Nanobody variants against a DUF7662 domain

A site that mixes hydrophobic side chains with charges, amides and exposed backbone poses an awkward problem: a binder must cover the greasy parts without leaving polar groups buried and unpaired. The site here, two helical stretches and neighbouring loop residues, belonged to a DUF7662 domain-containing protein from Bacillota.

Target sequence: MAKGDKYIGLKRYLQSSTAPIVTLSFNDIEQIIGNILPKSAYVHAEVWWANDYTHSQAIAWIDAGYETDYVTDTYKDEKITFVKR

Starting nanobody: EVQLVESGGGLVQPGGSLRLSCAASGFTSSIIRMGWFRQAPGQEREFVALIILNLPFEDYSDSARGRFTISRDNAKNTVYLQMNSLKPEDTGVYFCAAGGVGYFGYLDGFAYWGQGTQVTVSS

All structures and changes in binding came from computation, not experiment. Numbering is sequential along each chain rather than by an antibody scheme. Each nanobody mutant was built on the best design so far, the baseline.

The first mutant, I32R, changed the binder's Ile32 in CDR1, which lay against target Gln31. Computed against the baseline, it was flat for binding. The arginine kept that contact and added a hydrogen bond to target Asn27 and a salt bridge to Asp28, gains perhaps cancelled by the cost of desolvating and ordering it.

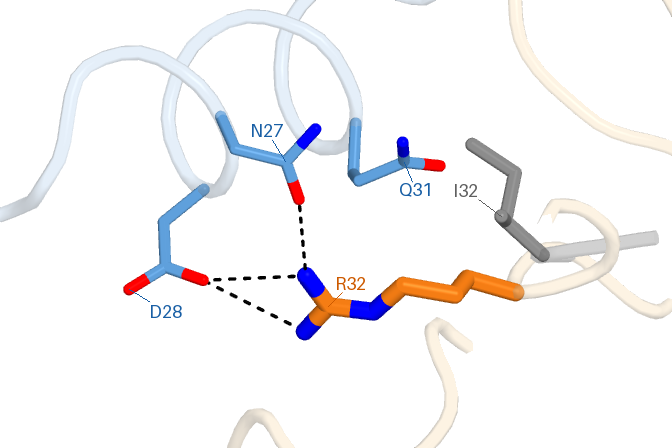
I32R beside target Asn27, Asp28 and Gln31, with the old side chain gray, the new one orange and target residues blue. Dashes in these pictures mark polar contacts in a single prediction; the text goes by what most predictions agree on, which may be fewer bonds.

R33Q and I52L changed a CDR1 arginine that grazed target Gln31 and Gly34, and a CDR2 isoleucine resting on target Gln31 and Ile32. Together they were expected to leave binding about the same. The glutamine found no lasting partner and the leucine covered the same residues, so little had changed at the interface.

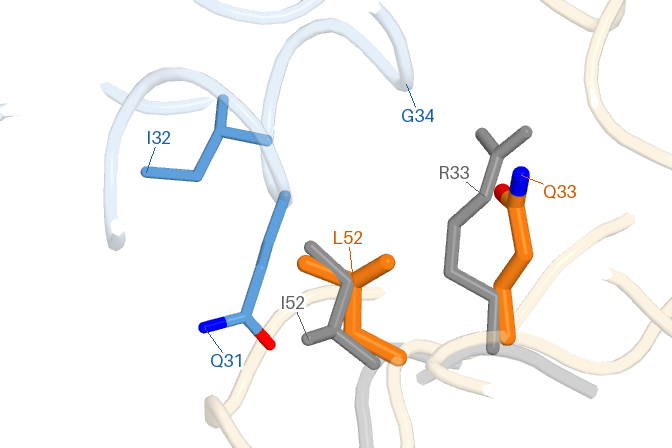
I52L and R33Q with target Gln31, Ile32 and Gly34.

L55N replaced a CDR2 leucine lying across target Asp28, Gln31 and Ile32, while G105N replaced a CDR3 glycine whose backbone hydrogen-bonded to target Asn35. The pair greatly weakened predicted binding, and no reliable complex emerged. Lost hydrophobic cover or a strained CDR3 could each have been responsible.

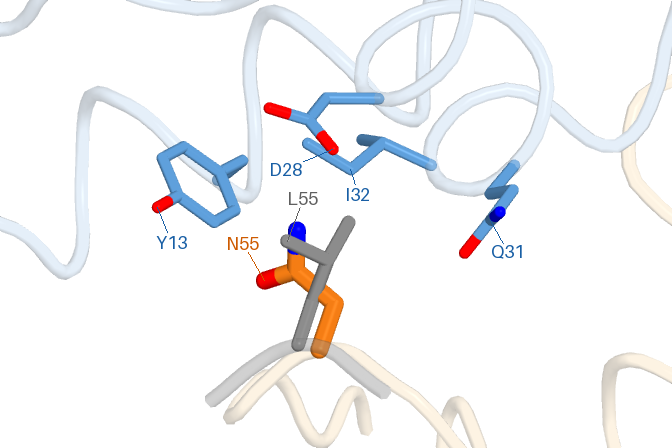
L55N with target Tyr13, Asp28, Gln31 and Ile32.

I32L, facing target Gln31, came with Y106F, at a CDR3 tyrosine seated against target Met1, Ile8, Gly9 and Ile33. This mutant lost to the baseline on predicted affinity. The leucine still met Gln31, but the phenylalanine left the tyrosine's seat and only brushed target Ile33, Gly34 and Asn35. That cast suspicion on the missing hydroxyl, though it was not tested alone.

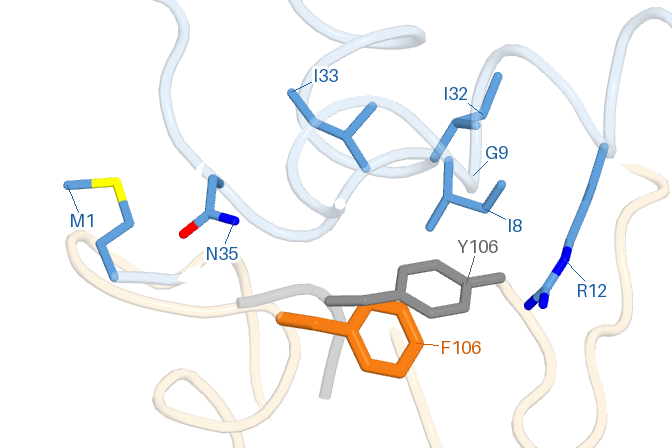
Y106F with target Met1, Ile8, Gly9 and Ile33.

V101Q and L107I altered a CDR3 valine touching target Gly34 and Asn35 and a leucine touching target Met1. Modelled with the target, the mutant seemed a much weaker binder and could not be placed with certainty. An amide may have suited the valine's close packing poorly, or the isoleucine's branching may have distorted the loop.

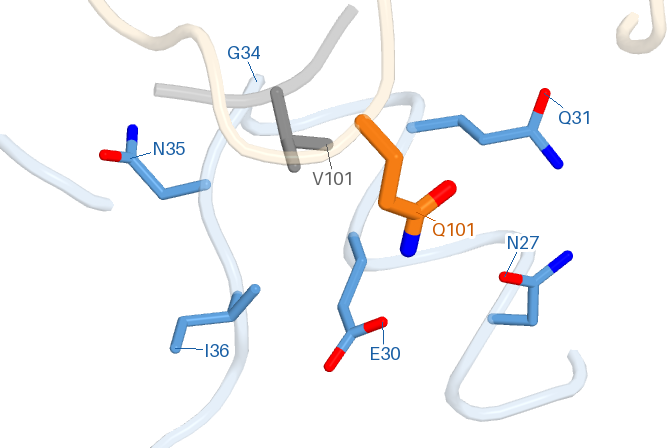
V101Q, laid onto the baseline's pose, near target Glu30, Gln31, Gly34 and Asn35.

Y103F and G105P changed two CDR3 residues whose backbones hydrogen-bonded to target Asn35, the tyrosine also leaning on target Ile36. The combination was predicted to be detrimental to binding. Both bonds disappeared, leaving the phenylalanine skimming target Asn35 and the proline skimming Asp5. Proline restricts the backbone and lacks an amide hydrogen, which may have contributed.

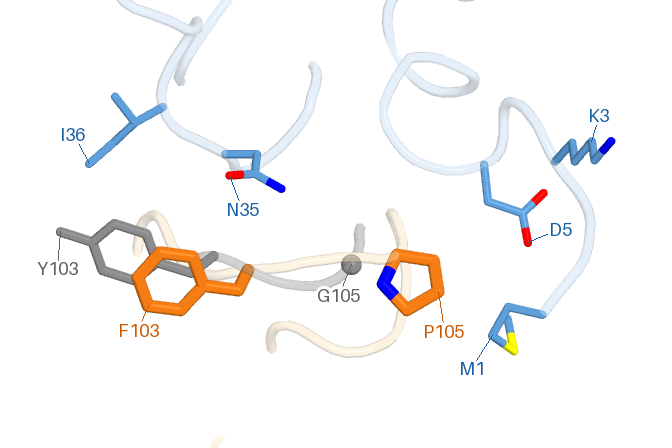
G105P and Y103F with target Asp5, Asn35 and Ile36.

I32T put a smaller, polar side chain at the CDR1 position against target Gln31. The computed result was positive for binding, and this mutant became the baseline. The threonine kept the contact, while the binder's Arg33 now hydrogen-bonded to the backbone of target Gln31 and Ile32, although CDR2 gave up some packing. Plausibly the smaller neighbour let the arginine settle closer.

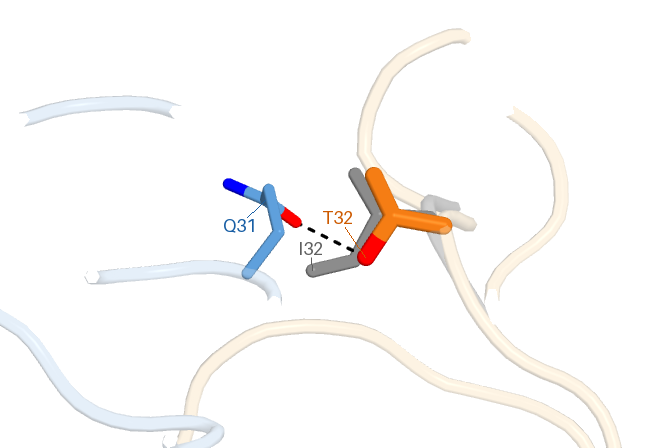
I32T with target Gln31.

I52L and P56D changed a CDR2 isoleucine now resting on target Gln31 and a proline just within reach of target Tyr13. Adding them was expected to tighten binding, and both were carried forward. The leucine shifted onto target Ile32, the aspartate stayed marginal, and the binder's Asn54 gained a hydrogen bond to target Gln31. The loop probably sat better, but neither mutation could be credited alone.

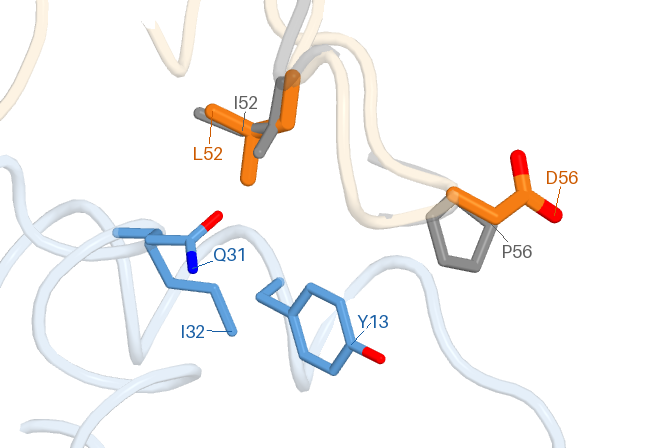
I52L and P56D with target Tyr13, Gln31 and Ile32.

E58S removed a CDR2 charge that had no consistent partner on the target. It had essentially no effect on predicted binding and was not kept. The serine made no steady contact either, presumably because the position lay outside the interface.

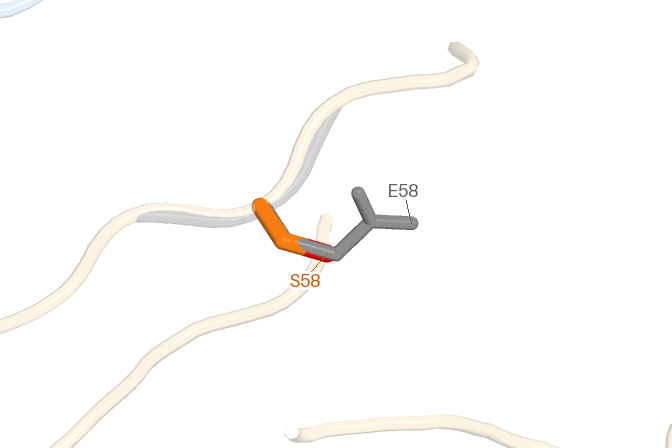
E58S, with no target residue near enough to draw.

L52K and L55S replaced the two CDR2 leucines covering target Ile32, the second also touching target Asp28. On predicted affinity the mutant lost heavily to the baseline, with no dependable binding geometry. A charge and a small hydroxyl were likely poor cover for a hydrophobic side chain.

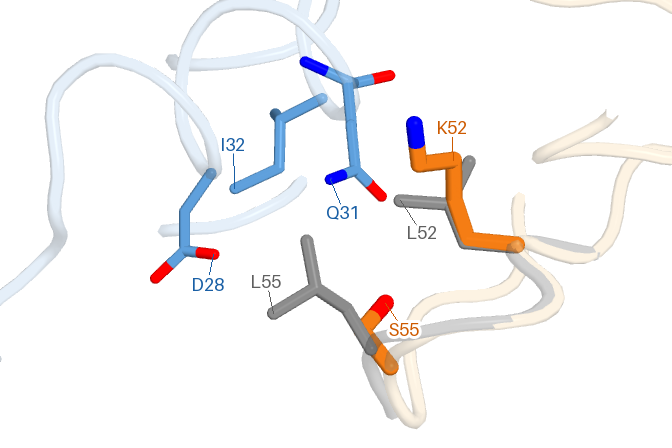
L52K and L55S, laid onto the baseline's pose, with target Asp28, Gln31 and Ile32.

R33E reversed the charge of the arginine holding the backbone of target Gln31 and Ile32, and Y106V removed the ring lying on target Ile8, Gly9 and Ile33. As modelled, this seemed a far weaker binder, and its placement was uncertain. Glutamate cannot donate hydrogen bonds to carbonyls and valine lacks tyrosine's reach, so either could have done harm.

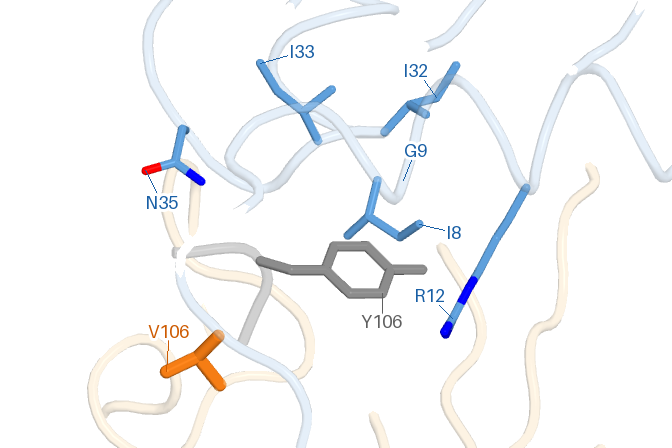
Y106V, laid onto the baseline's pose, with target Ile8, Gly9, Arg12 and Ile33.

L55I reshaped the CDR2 side chain on target Asp28 and Ile32, while F104G removed the ring from a CDR3 residue whose backbone bonded to target Asn35. The pair was predicted to benefit binding and entered the baseline. The isoleucine additionally reached target Tyr13 and Gln31. CDR3 gave up hydrogen bonds to Asn35, but its Tyr106 now met target Arg12 and formed a backbone-to-backbone hydrogen bond with target Ile33. Broader packing, a more pliable loop, or both could explain the gain.

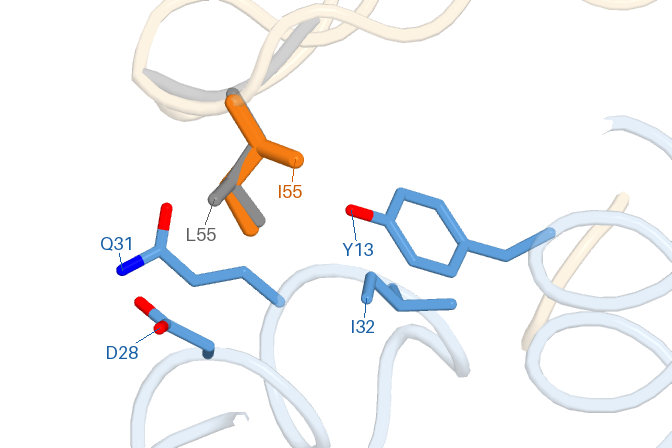
L55I with target Tyr13, Asp28, Gln31 and Ile32.

I55T changed that isoleucine, spanning target Tyr13, Asp28, Gln31 and Ile32, and G105R changed a glycine grazing target Ile33 and Gly34. The computed outcome was strongly negative for binding, with no trustworthy complex. Threonine may have been too small and polar for the patch, or arginine too bulky for the loop.

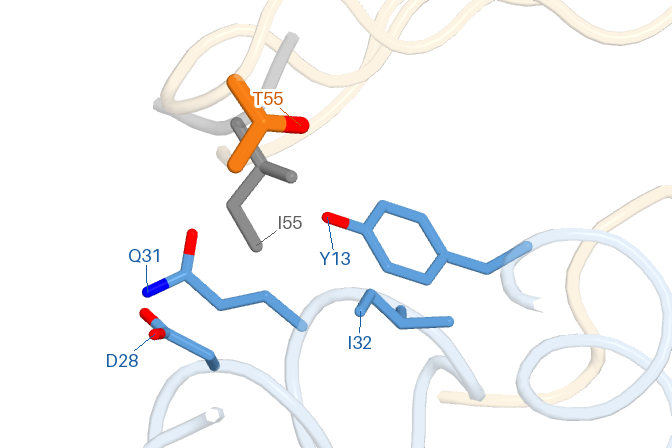
I55T, laid onto the baseline's pose, with target Tyr13, Asp28, Gln31 and Ile32.

R33T alone shortened the CDR1 residue bonded to the backbone of target Gln31 and Ile32. It was expected to make binding weaker. The threonine fell short of the target, and the binder's Gly102 lost its backbone hydrogen bond to target Gly34. The arginine apparently mattered once engaged; when R33Q was tolerated, it had hardly been in contact.

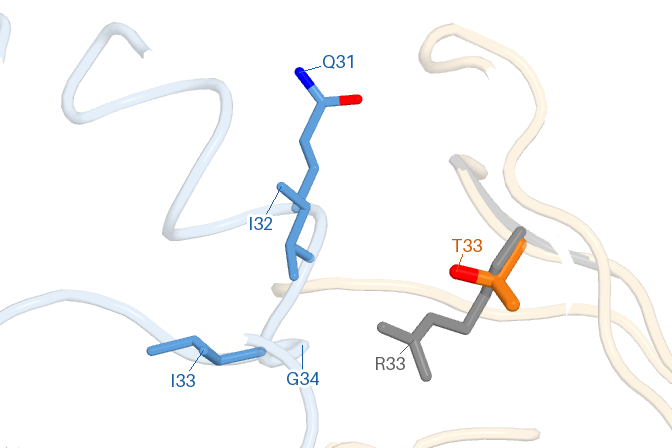
R33T with target Gln31, Ile32, Ile33 and Gly34.

F57L and Y106H exchanged a CDR2 phenylalanine on target Arg12 and Tyr13 and the CDR3 tyrosine on target Met1, Ile8, Gly9 and Arg12. They sharply weakened predicted binding, leaving no convincing pose to inspect. Both rings had covered the same helix, and shrinking them together probably loosened that side of the interface.

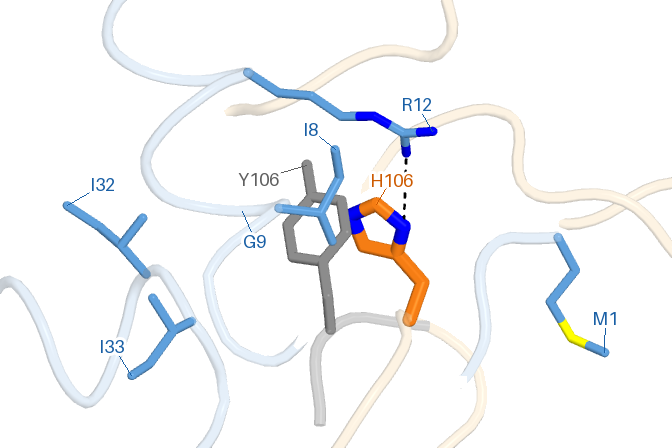
Y106H with target Met1, Ile8, Gly9 and Arg12.

V101I enlarged the valine among target Glu30, Gln31, Asn35 and Ile36, while Y106L replaced the tyrosine lying over target Ile8 and Gly9. The mutant fell far behind the baseline in modelled affinity. The isoleucine kept only Gln31, the leucine lost the tyrosine's packing and backbone bond, and the binder's Arg33, Asn54 and Gly102 also lost hydrogen bonding. Such widespread change suggested that the nanobody had shifted on the site.

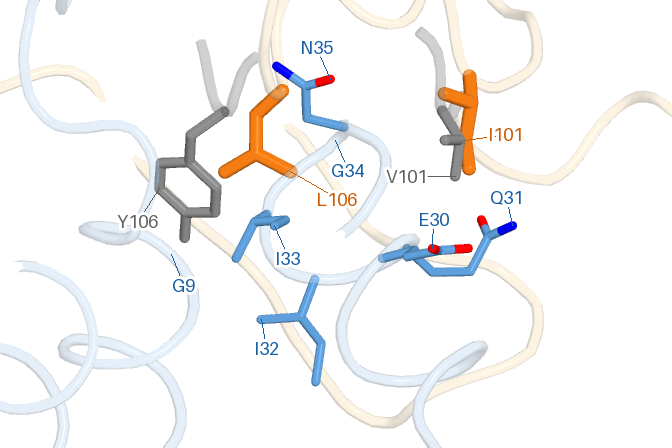
Y106L and V101I with target Gly9, Glu30, Gln31, Ile33 and Asn35.

D59T removed a CDR2 salt bridge partner of target Arg12, and Y106W enlarged the ring on target Met1, Ile8, Gly9 and Arg12. The pair was predicted to harm binding. The threonine scarcely reached Arg12; the tryptophan kept Ile8, Gly9 and the backbone bond to target Ile33, but let go of Met1 and Arg12. The binder's Gly102 also lost its hydrogen bond. A looser hold on Arg12, from both directions, was a plausible cause.

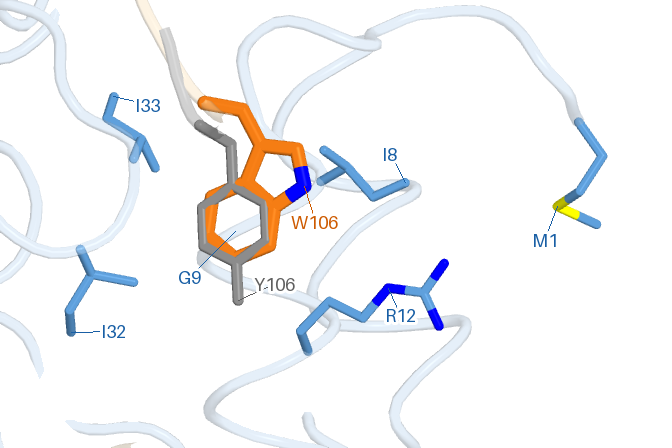
Y106W with target Met1, Ile8, Gly9, Arg12 and Ile33.

The best design overall carried I32T, I52L, L55I, P56D and F104G. Its complex was modelled with confidence, and it was predicted to bind far better than the start.

Final sequence: EVQLVESGGGLVQPGGSLRLSCAASGFTSSITRMGWFRQAPGQEREFVALILLNIDFEDYSDSARGRFTISRDNAKNTVYLQMNSLKPEDTGVYFCAAGGVGYGGYLDGFAYWGQGTQVTVSS

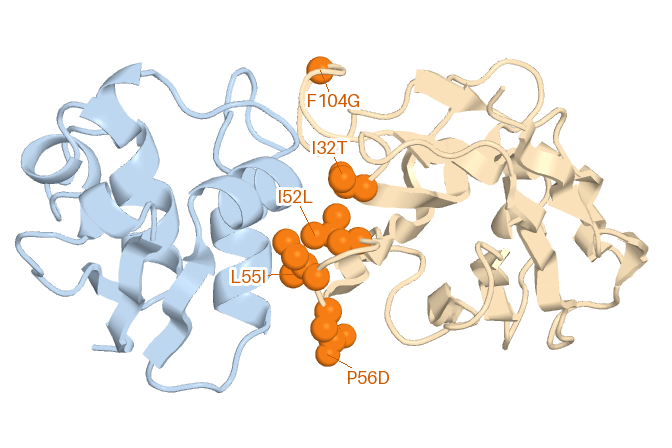
The final complex, with the target pale blue, the binder pale orange and side chains that differ from the start as orange spheres.

The predictions favored a binder that covered the target's Ile32 and Tyr13 with hydrophobic side chains: leucine at 52, isoleucine at 55 and phenylalanine at 57. They favored tyrosine at 106 over the target's Met1, Ile8 and Gly9, a compact valine at 101, and aspartate at 59 opposite target Arg12. The exposed target backbone from Gln31 to Gly34 was best met by the binder's Arg33, with a small threonine beside it, and by the main chain of its Gly102 and Tyr106.

They disfavored removing the engaged Arg33 and, on the less direct evidence of paired mutations, putting polar residues at binder positions 52, 55 or 101, or replacing its Gly105 or Tyr106. An extra salt bridge from binder position 32 brought no predicted gain.